Q: A tyrosine on one of the target's helices meets three side chains of the starting binder. The target is a helix-turn-helix transcriptional regulator from Rhodococcus, and the binder is a 63-residue minibinder.

Target: MAADNIRMTPAVQAVLTLLLRHPEKEIYGYRVMDALGYSSGKTYRILARLTGANWLVRHDPGVDSVSGKPRVTYSIAPAARTTIKAALADARERERRGSRFRAHGPRLPPSIE

Starting binder: PLSPRRLREAREARRQVEELVRRGRLSPKERRFAEKSARDMMRPDASEEDFQGGLQFIDELQQ

The two are predicted to dock like this:
Amino acid sequence: MAADNIRMTPAVQAVLTLLLRHPEKEIYGYRVMDALGYSSGKTYRILARLTGANWLVRHDPGVDSVSGKPRVTYSIAPAARTTIKAALADARERERRGSRFRAHGPRLPPSIE
Amino acid sequence: PLSPRRLREAREARRQVEELVRRGRLSPKERRFAEKSARDMMRPDASEEDFQGGLQFIDELQQ
Repeated sequence: MAADNIRMTPAVQAVLTLLLRHPEKEIYGYRVMDALGYSSGKTYRILARLTGANWLVRHDPGVDSVSGKPRVTYSIAPAARTTIKAALADARERERRGSRFRAHGPRLPPSIE
Repeated sequence: PLSPRRLREAREARRQVEELVRRGRLSPKERRFAEKSARDMMRPDASEEDFQGGLQFIDELQQ
């Protein structure tokens, strides 16, 4: 069950949101680094945790990689796509509830201290 | 200051990046990221998680 304890930090949310734009696409980890402006340390810890939870598939070169790319790539696991979208929606909703107020209109004031 | 283990492993990672560069295995962008990661691993304030992520990145470049 350790793999089911994905903490939906802002960085994890950003990685998943990026990958969901093209969920079938295999992407190099360094492309995630570049797109989000994260260090390799931060990026690869997130990729490893998501792969360990079976939310991502890691494709090794010369193994079942559809693209035939020469280096490791990552893609959204098809079986996890709905789970990932639900987790993102739930994290967003928790952030809204954590503010302790809901302003009617275009913007919410900062959360209650 | 870096622990002896981190210093040894960061120096090893730097050598691996230099080898990849010498063999022409990295695009210009990949090279820039790899060299920065090796430098970041030498920083005394790097968290253990960031250090291990840098190692993972460099390991993947070698495949």

How do they fit together?

A: That tyrosine is target Y44, and binder Q56, F57 and E60 rest against it from helix 3. From helix 2, binder K29 and E30 form salt bridges with target D34 and R71, respectively. All structures and binding effects here are computational predictions, not experimental measurements.

Q: Call the best design so far the template. Is D50W/Q56L predicted to improve on it?

A: No, it is a step backward. Both mutations lie in helix 3. W50 gains packing against target S39, G41, I112 and E113, but L56 only grazes target Y44, and binder F57 loses target Y30. The added surface apparently fails to make up for the lost aromatic contacts.

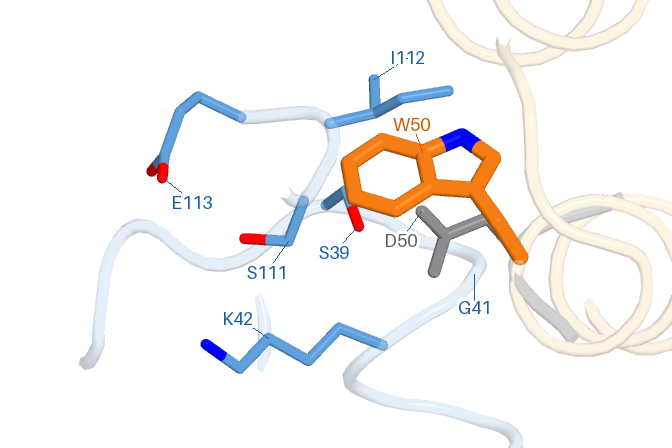
D50W, with the old side chain gray, the new one orange, and target residues including S39, G41, I112 and E113 blue. In every panel, a dashed line is a polar contact in that particular model; the discussion ignores those that don't recur across predictions.

Q: Could G53N/F57Y give the binder a tighter hold?

A: No, the predicted hold is far looser, with no reliable bound arrangement. In the template's helix 3, G53 lies near target S40, G41 and Y44, while F57 nestles among target Y30, M33, S40 and Y44. A new side chain or an extra hydroxyl may crowd this patch.

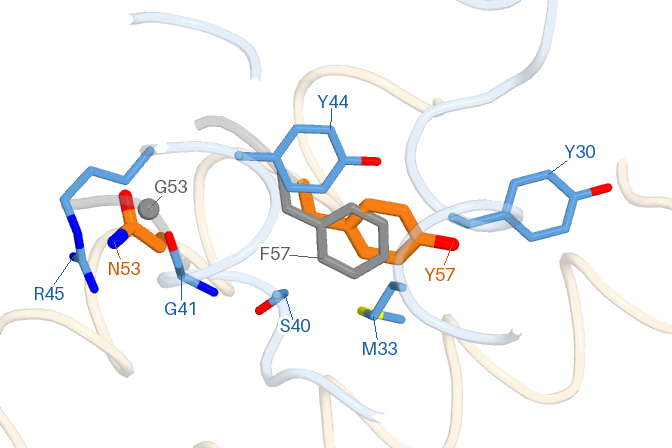
G53N/F57Y with target Y30, M33, S40, G41 and Y44.

Q: Does S37L/E60V bind more poorly than the template, or more strongly?

A: Far more poorly, by prediction, and its placement is uncertain. S37 in helix 2 hydrogen-bonds to target S40, and E60 in helix 3 to target Y74. Hydrocarbon side chains can supply neither bond, which may explain the drop.

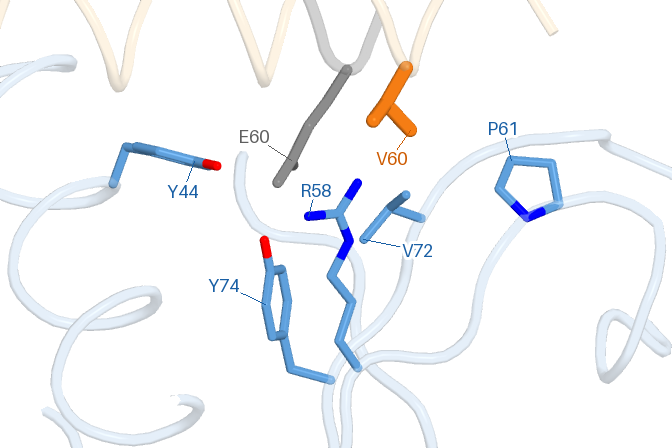
E60V with target Y44, R58, V72 and Y74.

Q: Does F33M/E49Q make it bind better?

A: Yes, predicted binding goes up, and this becomes the template. In helix 2, binder F33 touches target Y30, M33 and D34, whereas the flexible methionine keeps only target M33. Q49 in helix 3 stays against target R45 and adds a hydrogen bond to target R49. Elsewhere, binder E30 loses target Y30, but binder D50 settles onto target G41, and binder Q63 meets target R71 and hydrogen-bonds to the V72 backbone. The binder may sit better overall, though neither mutation can take sole credit.

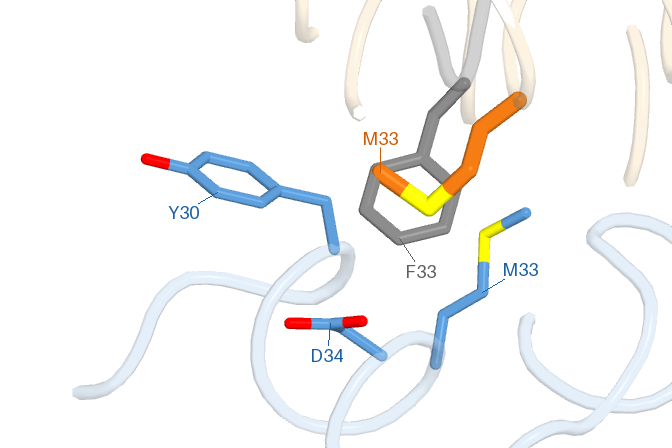
F33M with target Y30, M33 and D34.

Q: Would M33W/Q56I outcompete the new template?

A: No, it is expected to lose. Binder W33 adds contact with target D34, and I56 keeps target Y44, but binder Q63 lets go of target R71 and V72. The bulky ring may shift the binder, at a cost that a new salt bridge from binder E60 to target R58 does not cover.

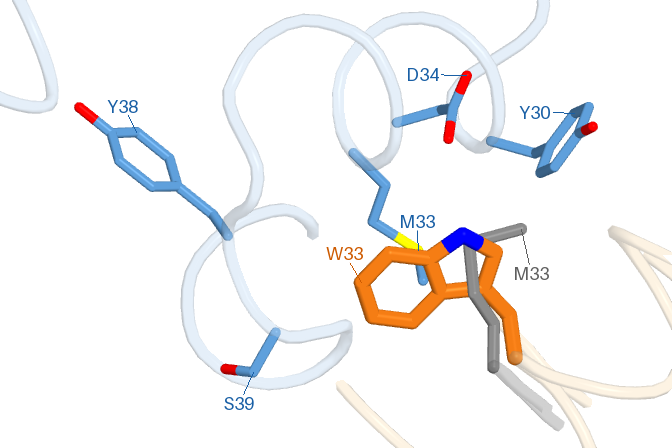
M33W with target Y30, M33, D34, Y38 and S39.

Q: Is binding preserved, improved or reduced following D50V/Q63V?

A: Greatly reduced, in the prediction. Binder D50's salt bridge to target R45 disappears, and V50 only brushes target G41. In the terminal loop, V63 skims target P70 and R71 without glutamine's bond to the V72 backbone. Valine seems too short and nonpolar for these roles, despite new hydrogen bonds elsewhere.

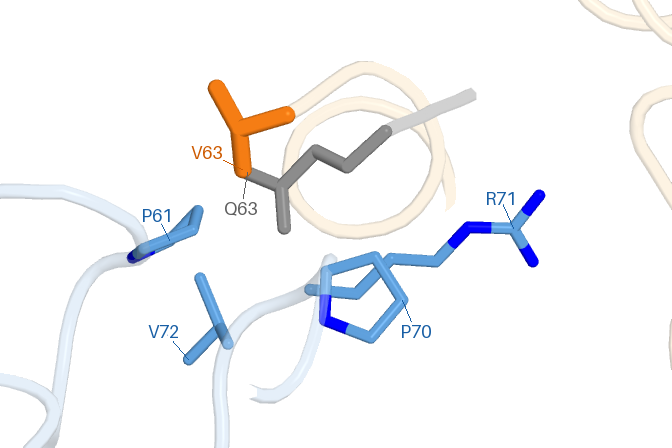
Q63V with target P61, P70, R71 and V72.

Q: Is D40N/L61D predicted to be an improvement?

A: No, it is a large step backward, without a dependable bound structure. Binder D40, in helix 2, has little contact with target S39, and L61, in helix 3, bonds to target R71 through its backbone. Those contacts explain little, though replacing leucine with a charge might disturb the binder's own packing.

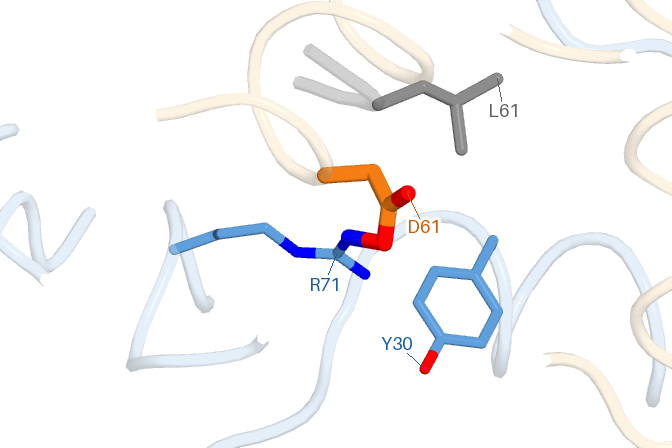
L61D with target Y30 and R71.

Q: Could Q49E/Q62A tighten the hold?

A: Yes, the modelled hold is tighter, and both mutations carry forward. Restored binder E49 still lies against target R45 and turns the hydrogen bond with target R49 into a salt bridge. Position 62, also in helix 3, has no lasting target contact before or after. An acid beside two arginines is the likelier explanation, although alanine may help the helix.

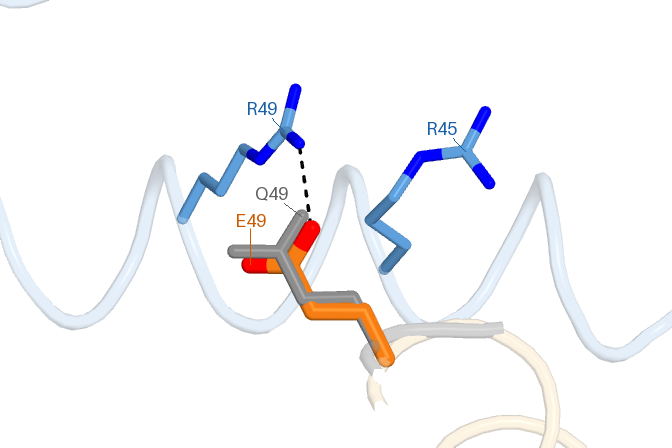
Q49E with target R45 and R49.

Q: Is R25S/M33F a weaker or a stronger binder than this template?

A: It is predicted to be weaker. Loop residue 25 trades a faint contact with target R71 for a backbone hydrogen bond to target K69. Binder F33 regains target D34, while binder Q63 loses its bond to target V72. That echoes the tryptophan variant, suggesting that a ring at binder position 33 unsettles the terminal contact.

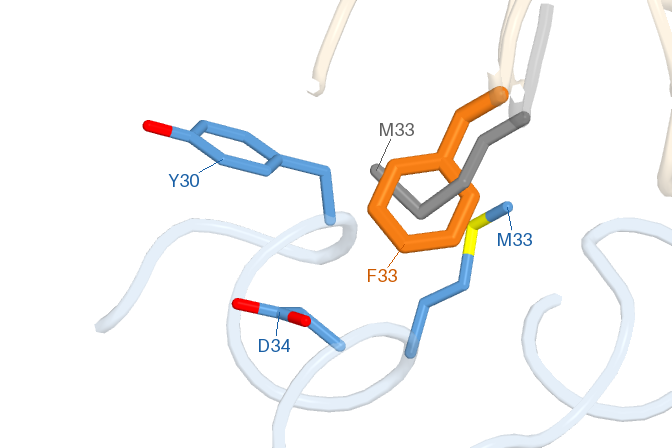
M33F with target Y30, M33 and D34.

Q: Does G54L/Q56Y make it bind better?

A: No, computed binding is far worse, and no trustworthy complex emerges. In the template's helix 3, G54 sits close to target S40 and G41, and Q56 leans on target Y44. Either larger replacement could be a poor fit against that target helix.

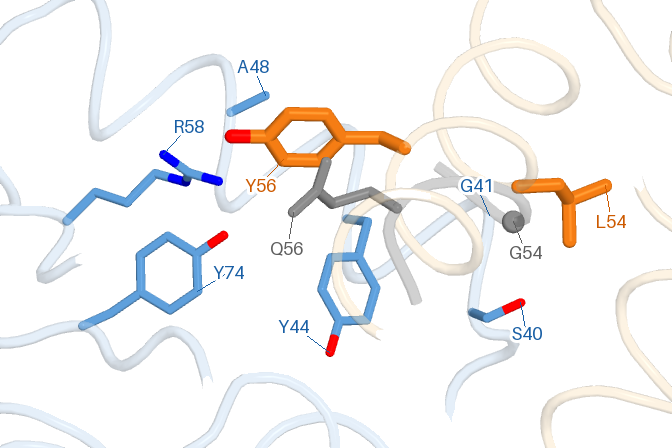
G54L/Q56Y with target S40, G41, Y44 and Y74.

Q: Would S37Y/F57W outcompete the template?

A: No, it is expected to lose badly, and it cannot be placed with confidence. Binder S37 and F57 both meet target S40, by a hydrogen bond and by packing, respectively. Enlarging both plausibly overfills the space around it.

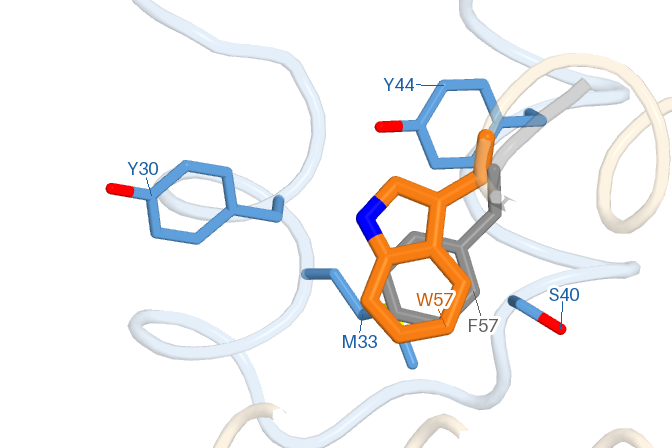
F57W laid onto the template's pose, with target Y30, M33, S40 and Y44.

Q: Does K29E/L61S preserve, improve or reduce binding?

A: It reduces predicted binding. Binder K29's salt bridge to target D34 gives way to two neighboring negative charges, which probably repel. S61 loses the backbone bond to target R71. Binder E49 also switches its salt bridge from target R49 to R45, which binder D50 releases.

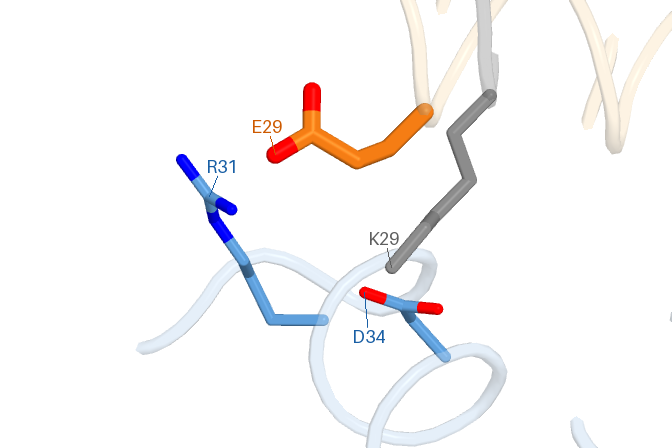
K29E with target R31 and D34.

Q: Is E9D/G54H predicted to improve on the template?

A: Yes, it is an improvement and becomes the template. Where glycine hardly reaches the target, H54 packs against target S40 and G41, hydrogen-bonding to S40 and the G41 backbone. Position 9, in helix 1, makes no stable target contact either way, so histidine is the probable contributor. Its polar ring can satisfy groups that the earlier leucine cannot, though neither mutation appears alone.

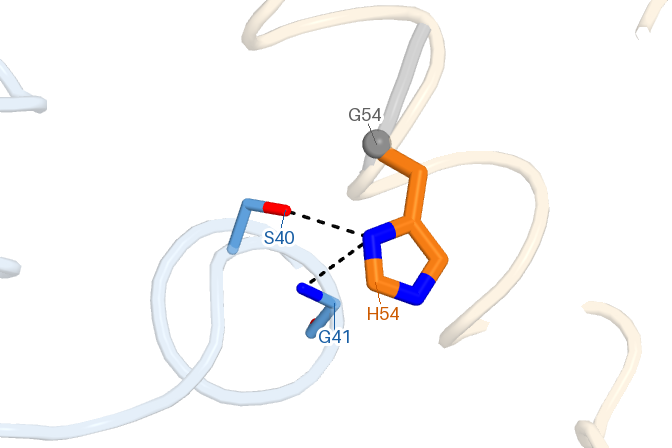
G54H with target S40 and G41.

Q: Could E30Y/H54N give a tighter hold?

A: No, the predicted hold is much looser. N54 keeps both hydrogen bonds but lacks histidine's packing. Tyrosine at binder position 30 touches target Y30 and D34 instead of pairing with target R71, and binder E49 loses its salt bridge too. Hydrogen bonds alone seem insufficient when packing and charge pairs go.

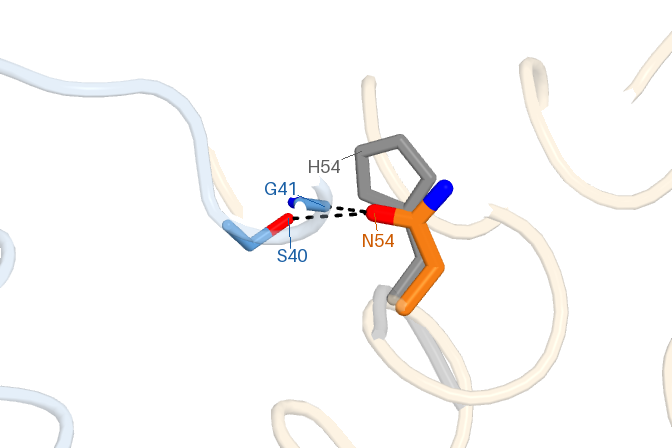
H54N with target S40 and G41.

Q: Does E49L/L61Q bind more poorly than the template, or more strongly?

A: More poorly, as modelled. Binder L49 stays against target R45 but cannot form the salt bridge to target R49. Q61 gains a hydrogen bond to target R71, yet binder H54 loses packing with target S40, and binder Q63 its bond to target V72. These losses appear to outweigh the gain.

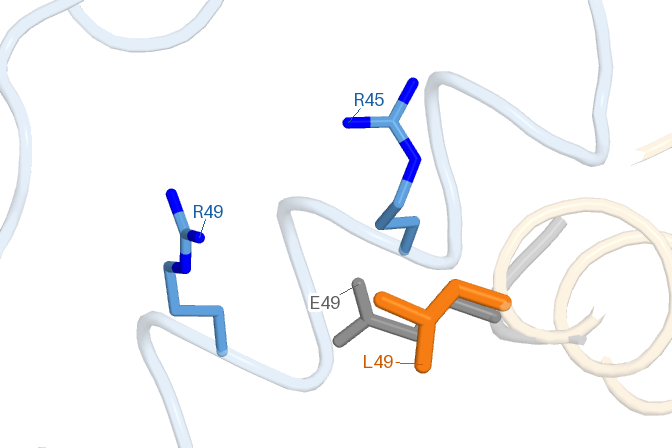
E49L with target R45 and R49.

Q: Does E30R/F57E make it bind better?

A: No, predicted binding is far worse, with no credible docking. Binder R30 would face target R71 with a like charge, while E57 would put an acid among target Y30, M33 and Y44 in place of a hydrophobic ring. Either could be costly.

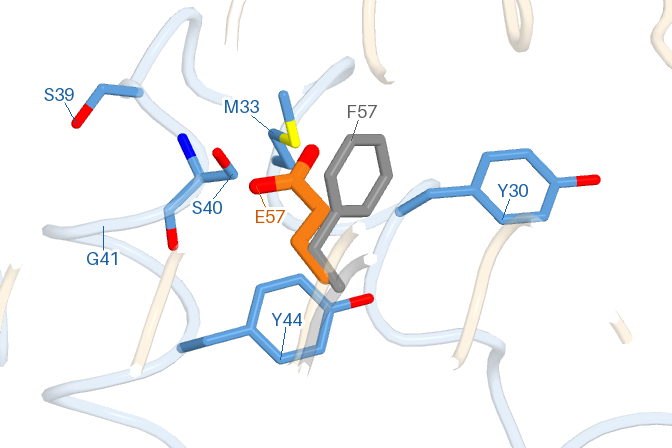
F57E laid onto the template's pose, with target Y30, M33, S40 and Y44.

Q: Would L26M/E49R outcompete the template?

A: No, the prediction is that it loses. Loop residue 26 gives up a marginal contact with target R71. Arginine at binder position 49 still rests on target R45, but the salt bridge to target R49 is gone, as is binder E60's hydrogen bond to target Y44. A positive charge probably suits this basic patch poorly.

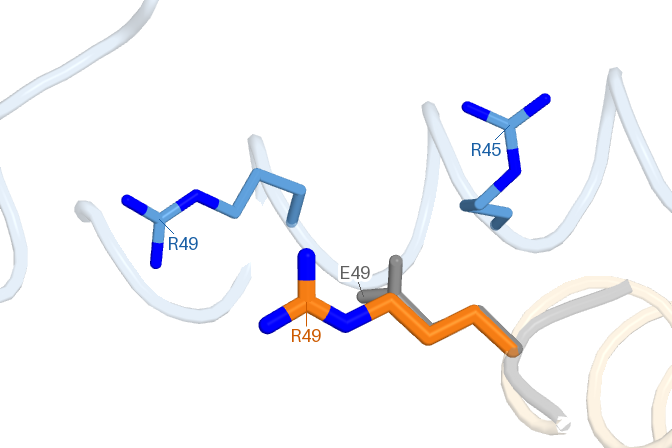
E49R with target R45 and R49.

Q: Is binding preserved, improved or reduced following D50G/Q56G?

A: Computed binding is sharply reduced, and the bound geometry is unresolved. Glycine removes the side chains that meet target G41, R45 and Y44, and it may also loosen helix 3.

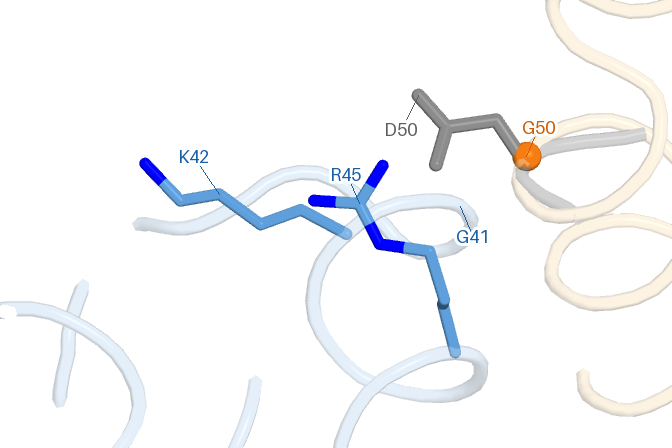
D50G with target G41, K42 and R45.

Q: Which design comes out best overall?

A: The one carrying E9D/F33M/G54H/Q62A relative to the start. It is predicted to bind far better, with a confidently modelled interface.

Final binder: PLSPRRLRDAREARRQVEELVRRGRLSPKERRMAEKSARDMMRPDASEEDFQGHLQFIDELAQ

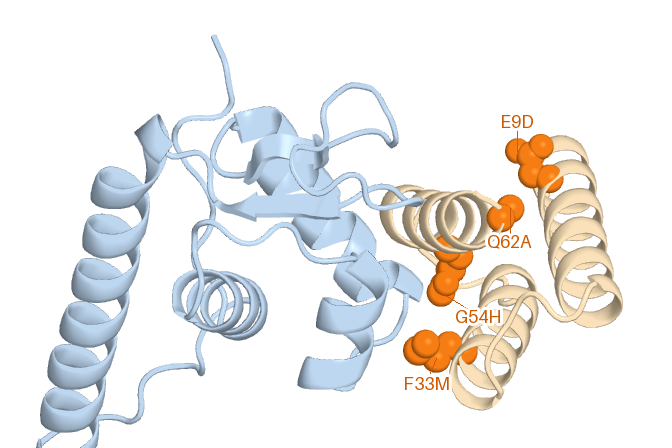
The final complex, with the target pale blue, the binder pale orange, and side chains that differ from the start as orange spheres.

Q: What does this target want from a binder?

A: The predictions favor a snug center, with binder F57 among target Y30, M33 and Y44, and binder Q56 and E60 against that last tyrosine. Near target S40 and G41, they favor a small hydrogen-bonding serine at binder position 37 and a histidine at 54 that both bonds and packs. Methionine is preferred to a ring at binder position 33, and glutamine at 63 reaches the backbone of target V72.

Around the center, they favor complementary charges: binder K29 for target D34, and binder E30, E49 and D50 for target R71, R49 and R45, respectively. They disfavor reversing those charges, enlarging or charging binder F57, swapping polar contacts for hydrocarbon, and stripping helix 3 contacts down to glycine. Since the mutations come in pairs, each single-position preference remains an inference.